Target, a DUF6129 domain-containing protein from Pseudomonadota: MIAEDTLAKVVAQVDSVGLGEATITALRQAWPGVHFTYCSEDEVPARLKPVADGRDFGVYLVSGAEHCVAFTDHLEAATGLVLAARSEED

Starting binder, a 116-residue nanobody: EVQLVESGGGLVQAGGSLRLFCAASGFTGSGYIDAWLRQAPGKRREWVALIQSDGDTLYADSVKDRFTISRDNAKNTVSLQMNSLKPEDTAIYFCARLDPKLQLLWGQGTQVTVSS

The site takes in the target's strand from His35 to Cys39, neighboring strand residues such as Val62 and Leu81, helical Asp42 and Glu43, and loops bearing Pro45 and His67 to Phe71. The binder meets it with its variable loops (CDR1, CDR2 and CDR3) and part of its framework. Numbering runs sequentially along each chain and follows no antibody scheme.

All structures and binding effects described here are predictions, and none has been measured. Each mutant is built on, and compared with, the best design so far, called the current lead.

## Mutant 1: Asp99Thr and Lys101Glu

In the binder's CDR3, Asp99 grazes target Val69 and Lys101 rests against target His35. According to the prediction, the double mutant binds better than the starting design, and it becomes the current lead. The new residues keep those contacts, while binder Ser53 stops packing on Val69. The contacts do not explain the gain, and neither replacement can be credited alone.

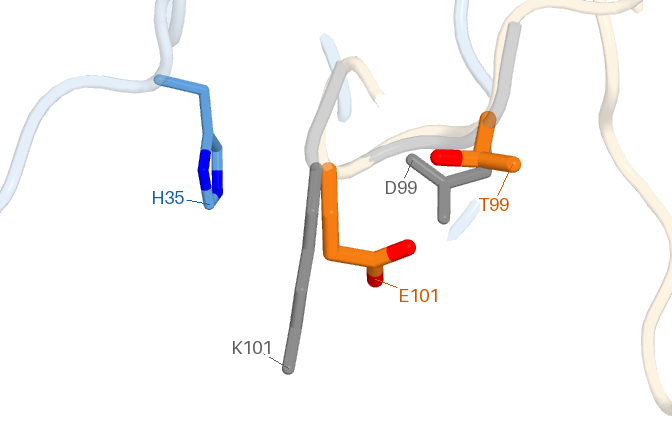
Lys101Glu and Asp99Thr with target His35, showing old side chains in gray, new ones in orange and target residues in blue. Each close-up shows one of several predicted models, with close polar atoms joined by dashes; only those that persist from model to model count as bonds in the text.

## Mutant 2: Tyr32Phe and Thr99Val

Binder Tyr32, in CDR1, and Thr99 each touch target Val69 only lightly. The calculations indicate that the pair disfavors complex formation, so it is dropped. Both contacts stay marginal. Each replacement removes a hydroxyl group, perhaps costing a polar interaction with water or within the binder.

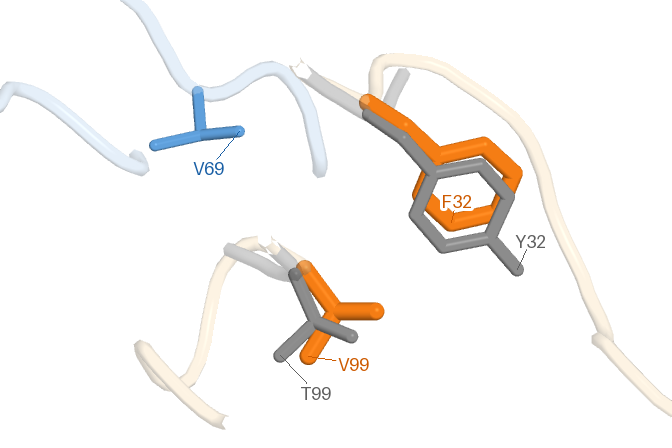
Tyr32Phe and Thr99Val with target Val69.

## Mutant 3: Leu98Pro

Leu98, in the binder's CDR3, brushes target Thr37 and Val69. Should the binder carry Leu98Pro, its affinity is expected to fall sharply, and the lead stands. No reliable complex emerges. Proline restricts the backbone and lacks an amide hydrogen, so it may deform the loop.

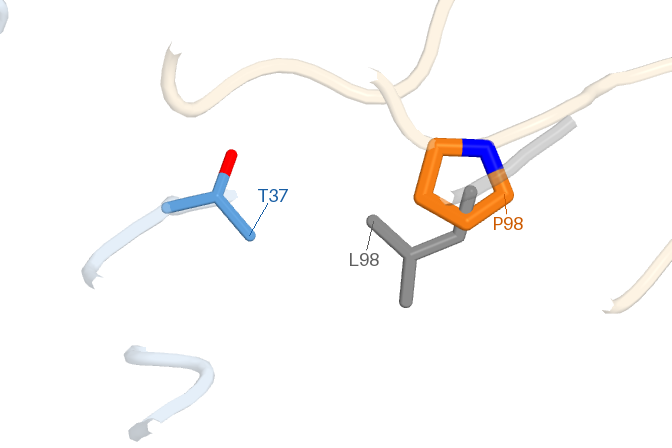
Leu98Pro, overlaid on the earlier pose, with target Thr37.

## Mutant 4: Ser30Ala and Leu50Asp

Binder Ser30, in CDR1, skims target His67, while Leu50, in CDR2, lies against target Pro45. In the model, these replacements render the binder far less sticky, and both are discarded. The binder's placement becomes uncertain. A carboxylate against a nonpolar ring is a plausible cause, although Ser30Ala may contribute.

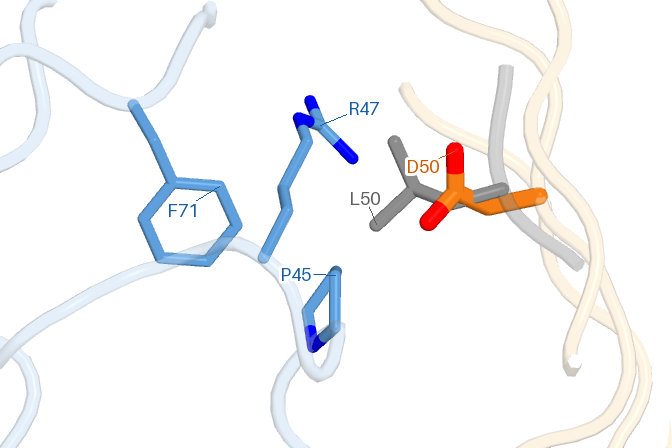
Leu50Asp with target Pro45, Arg47 and Phe71.

## Mutant 5: Leu102Pro

Binder Leu102, in CDR3, nestles among target His35, Phe36, Thr37, Val62, Gly80 and Leu81. The mutant is predicted to bind far worse than the current lead and is set aside. It has no trustworthy docking arrangement. Proline probably fits this pocket poorly and disturbs the backbone beside the target's strand.

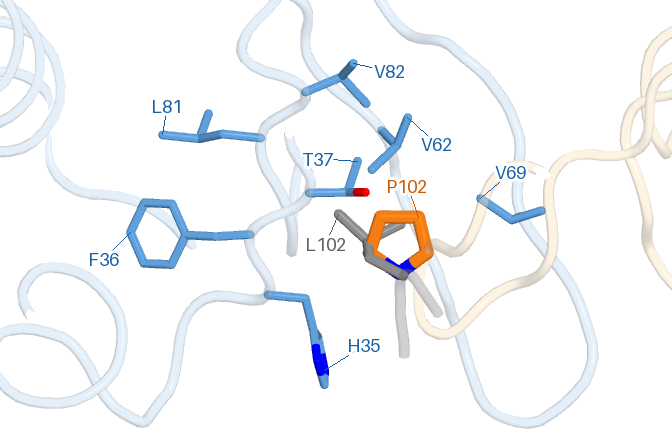
Leu102Pro with target His35, Phe36, Thr37, Val62 and Leu81.

## Mutant 6: Leu104Tyr

Leu104, in the binder's CDR3, makes only glancing contact with target Thr37, Tyr38 and Cys39. The calculations indicate that Leu104Tyr strongly disfavors complex formation, so leucine stays. Yet the tyrosine packs on Cys39 and hydrogen-bonds to the backbone of target Glu43, while binder Leu50 and Ser53 gain contacts with Phe71 and Val69 respectively. These additions leave the loss unexplained: more contacts need not mean a better design.

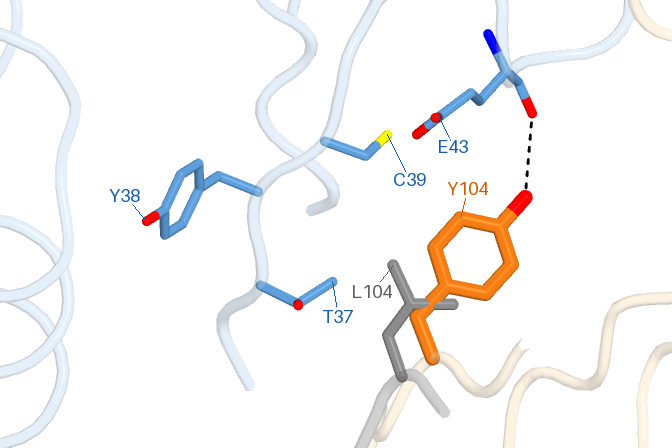
Leu104Tyr with target Thr37, Tyr38, Cys39 and Glu43.

## Mutant 7: Pro100Arg

Binder Pro100, in CDR3, sits against target His67 and Val69. With Pro100Arg, affinity is expected to rise, and this mutant becomes the current lead. Arginine packs on target Gly64 instead. Binder Ser53 regains its packing on Val69, while binder Gly31 loses a backbone hydrogen bond to it. The benefit may come from a longer polar side chain reaching Gly64, or from freeing the backbone of proline's constraint.

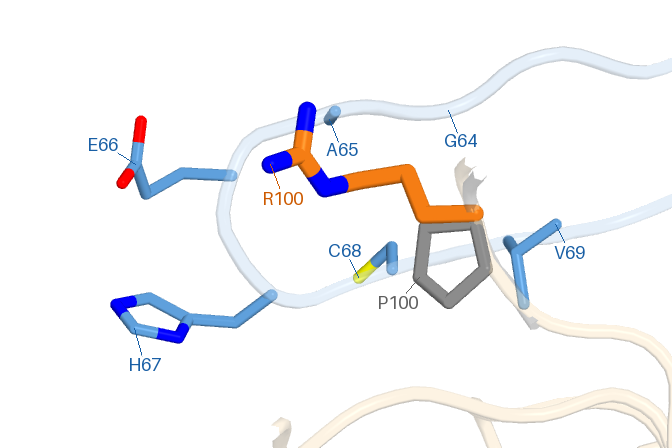
Pro100Arg with the target loop from Gly64 to Val69.

## Mutant 8: Gln52Phe

Gln52, in the binder's CDR2, packs on target Ala70 and hydrogen-bonds to the backbone of Phe71. Gln52Phe renders the modelled binder much less sticky and is not kept. No dependable pose is found. Phenylalanine cannot make that hydrogen bond, and its ring may crowd the target's loop.

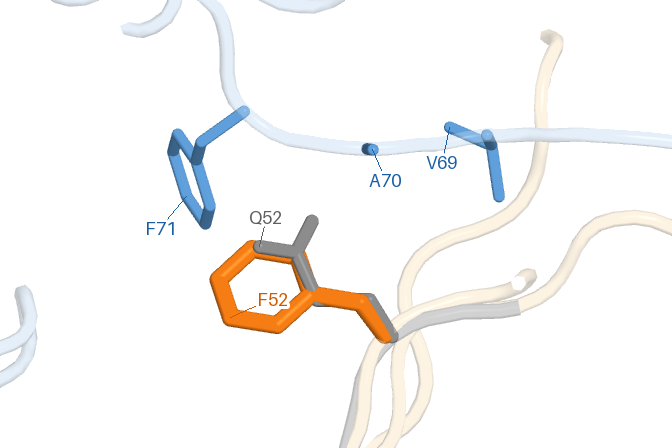
Gln52Phe, overlaid on the earlier pose, with target Val69, Ala70 and Phe71.

## Mutant 9: Arg100His

Binder Arg100 lies against target Gly64. According to the prediction, the histidine mutant binds about as well as the current lead, which retains arginine. Histidine contacts target Gly64, Ala65 and Glu66. Since it is usually mostly uncharged, a full positive charge seems unnecessary here.

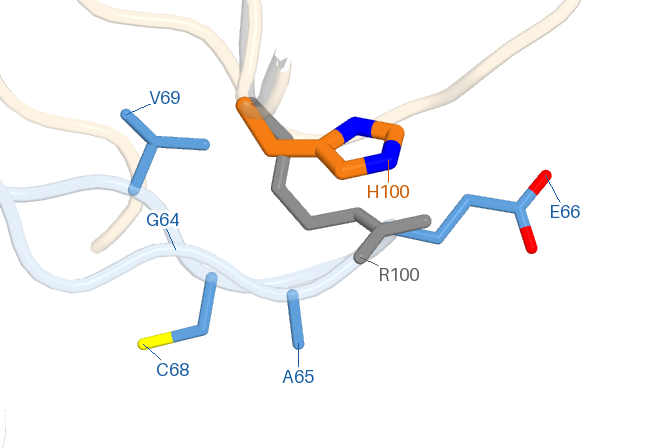
Arg100His with target Gly64, Ala65 and Glu66.

## Mutant 10: Leu58Trp and Leu102Trp

Binder Leu58, in CDR2, leans on target Pro45, and Leu102 occupies the pocket around target Thr37 and Val62. The calculations indicate that the pair strongly disfavors complex formation, and neither is retained. The complex cannot be modelled with confidence. Tryptophan may be too bulky for the pocket, for the space beside Pro45, or for both.

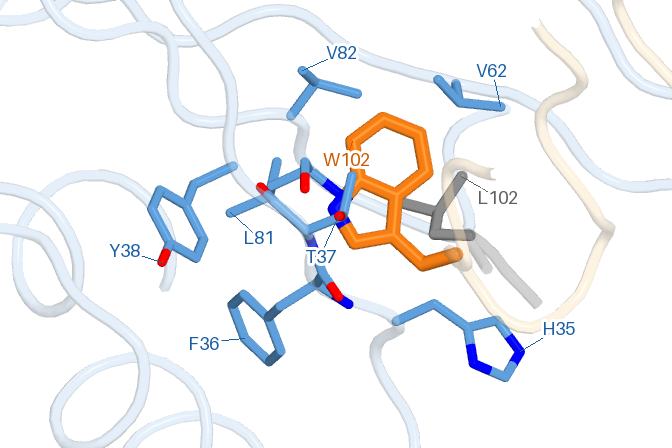
Leu102Trp, overlaid on the earlier pose, with target His35 to Tyr38, Val62 and Leu81.

## Mutant 11: Leu102Val

Binder Leu102 reaches target His35, Phe36, Thr37, Val62, Gly80 and Leu81. Should the binder carry Leu102Val, its affinity is expected to hold roughly steady, so the lead is unchanged. Valine keeps these contacts except for Phe36 and Leu81. Binder Leu98 now packs on Val62, and Glu101 gains a backbone hydrogen bond to His35. Meanwhile, binder Arg44 loses a salt bridge to target Asp42, and Gln52 its packing on Ala70. The pocket apparently accepts a smaller aliphatic residue that leaves the backbone unconstrained by a ring.

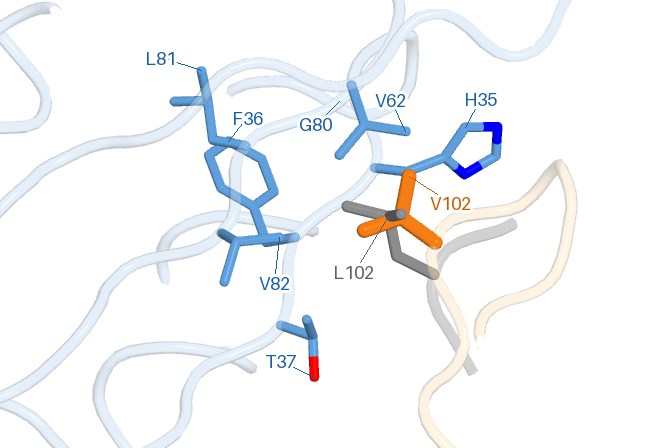
Leu102Val with target His35, Phe36, Thr37, Val62, Gly80 and Leu81.

## Mutant 12: Leu50Arg and Glu101Arg

Binder Leu50 touches target Pro45 and Phe71, and Glu101 touches target His35. In the model, the arginines render the binder far less sticky, and both are dropped. No convincing pose results. Position 50 again brings a charge to a nonpolar surface, a likely penalty, though this mutant cannot separate it from the effect of Glu101Arg.

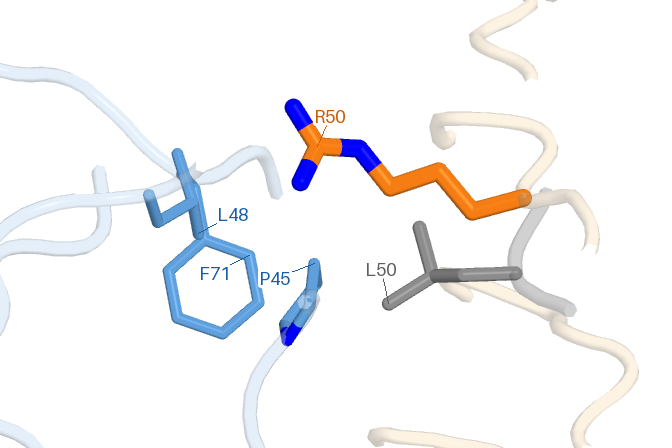
Leu50Arg with target Pro45, Leu48 and Phe71.

## Mutant 13: Leu50Lys

Here binder Leu50, against target Pro45 and Phe71, is replaced alone. The mutant is predicted to bind far worse than the current lead, which stands. Its placement is again unreliable. One charged replacement here thus suffices for the loss, probably because the nonpolar rings offer a charge nothing in return for shedding water.

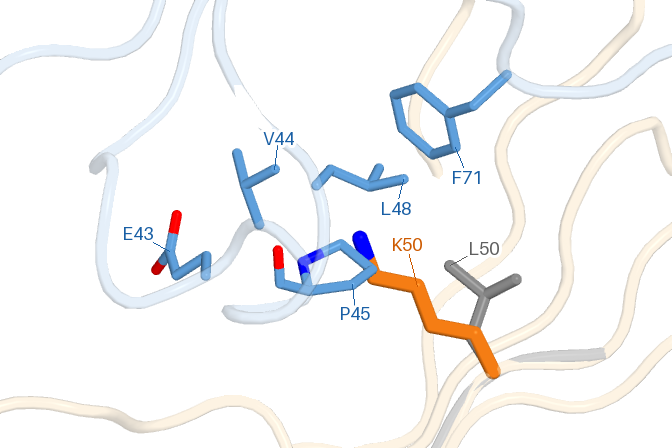
Leu50Lys, overlaid on the earlier pose, with target Pro45, Leu48 and Phe71.

## Mutant 14: Leu104Val

Binder Leu104 sits at the fringe of target Thr37, Tyr38 and Cys39. The calculations indicate that Leu104Val strongly disfavors complex formation, and it is discarded. Valine merely grazes target Glu43. With both a larger and a smaller residue faring badly, leucine's shape may support CDR3 in a way its target contacts do not reveal.

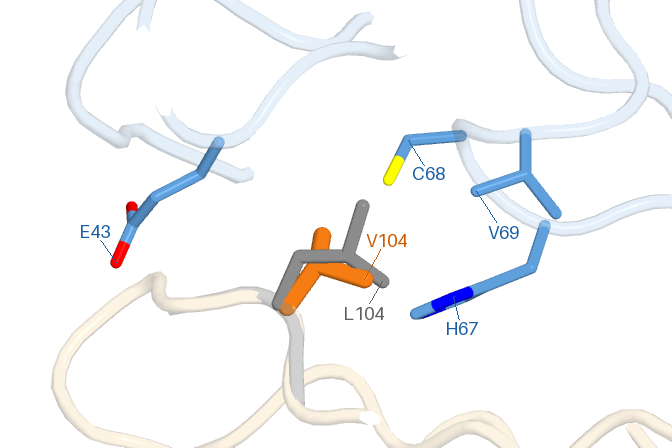
Leu104Val, with the old binder overlaid on the new pose, alongside target Glu43 and His67 to Val69.

## Mutant 15: Ser53Gly

Ser53, in the binder's CDR2, packs on target Cys68 and Val69 and hydrogen-bonds to Val69's backbone through both side chain and main chain. With Ser53Gly, affinity is expected to rise, and the mutant becomes the current lead. Glycine keeps only the main-chain bond, but binder Gly31 recovers its own backbone bond to Val69. Removing the side chain may let both loops settle more comfortably against the target.

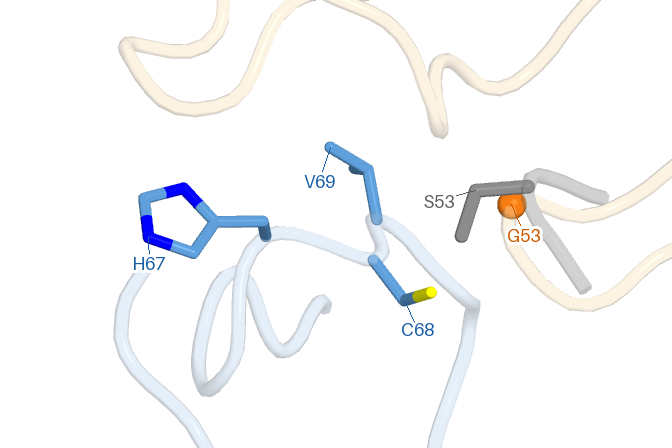
Ser53Gly with target His67, Cys68 and Val69.

## Mutant 16: Ile33Phe

Ile33, in the binder's CDR1, fits against target Val69, Ala70 and Phe71. Ile33Phe renders the modelled binder much less sticky, so isoleucine stays. No credible complex is obtained. Both residues are hydrophobic, which suggests that the ring's size or shape is the obstacle.

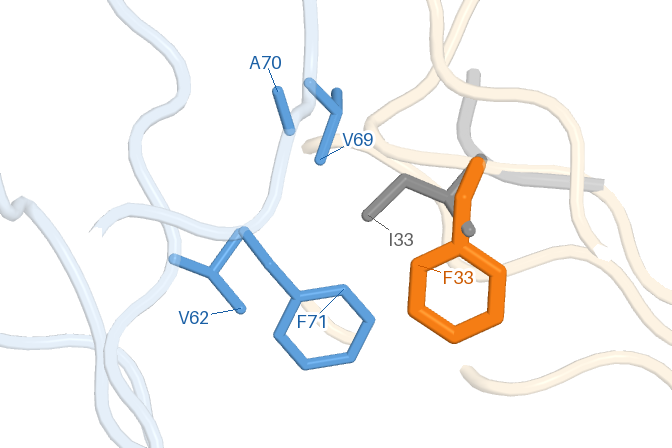
Ile33Phe, overlaid on the earlier pose, with target Val62, Val69, Ala70 and Phe71.

## Mutant 17: Glu101Val

Binder Glu101 rests against target His35. According to the prediction, the valine mutant binds essentially no differently from the current lead, and glutamate is kept. Valine preserves the contact, and binder Arg44 gains a hydrogen bond to target Ser87. Lysine, glutamate and valine all pack on His35, so that contact seems not to need a particular charge.

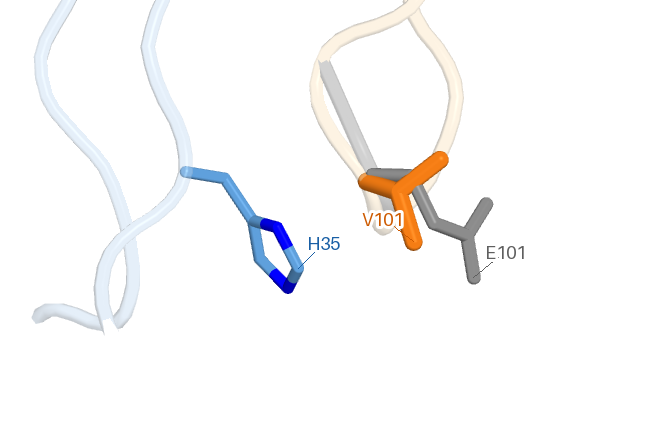
Glu101Val with target His35.

## The final design

The best design is mutant 15, which carries Ser53Gly, Asp99Thr, Pro100Arg and Lys101Glu. It is predicted to bind far better than the starting design, with a confidently modelled interface.

Final sequence: EVQLVESGGGLVQAGGSLRLFCAASGFTGSGYIDAWLRQAPGKRREWVALIQGDGDTLYADSVKDRFTISRDNAKNTVSLQMNSLKPEDTAIYFCARLTRELQLLWGQGTQVTVSS

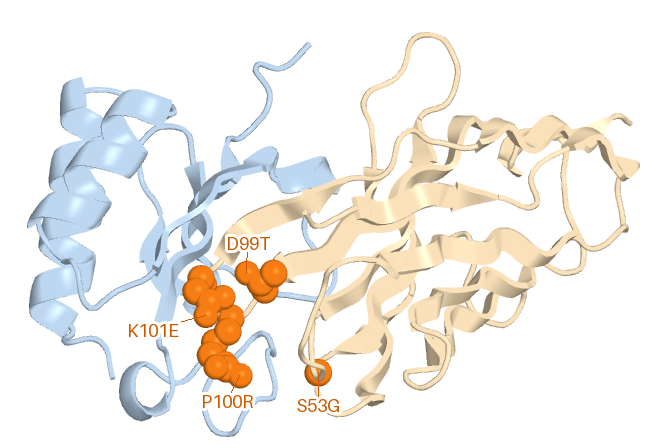
The final complex, with the target pale blue, the binder pale orange and the side chains that differ from the start as orange spheres.

## What the target wants

The predictions favor modest aliphatic side chains at the binder's nonpolar contacts: Ile33 against target Val69 to Phe71, Leu50 against Pro45 and Phe71, and leucine or valine at 102 in the pocket around Thr37 and Val62. They also favor keeping Leu98 and Leu104, despite their faint contacts.

Along the target's loop, they favor backbone hydrogen bonds, from binder Gly31 and Gly53 to Val69 and from the Gln52 side chain to Phe71. Position 100 prefers arginine or histidine to proline, and in the final model Arg100 hydrogen-bonds to target His67 and the Gly64 backbone. Position 101 accepts glutamate or valine.

In the binder's framework, Trp47 lies along target Asp42 to Ala46, Leu37 and Trp106 pack on Glu43, and Arg45 and Asp61 form salt bridges with target Glu43 and Arg47 respectively. None of these was varied, so their importance is untested.

The predictions argue against charge at binder position 50, proline at 98 or 102, phenylalanine at 33 or 52, tyrosine or valine at 104, and the pairs Leu58Trp with Leu102Trp and Tyr32Phe with Thr99Val.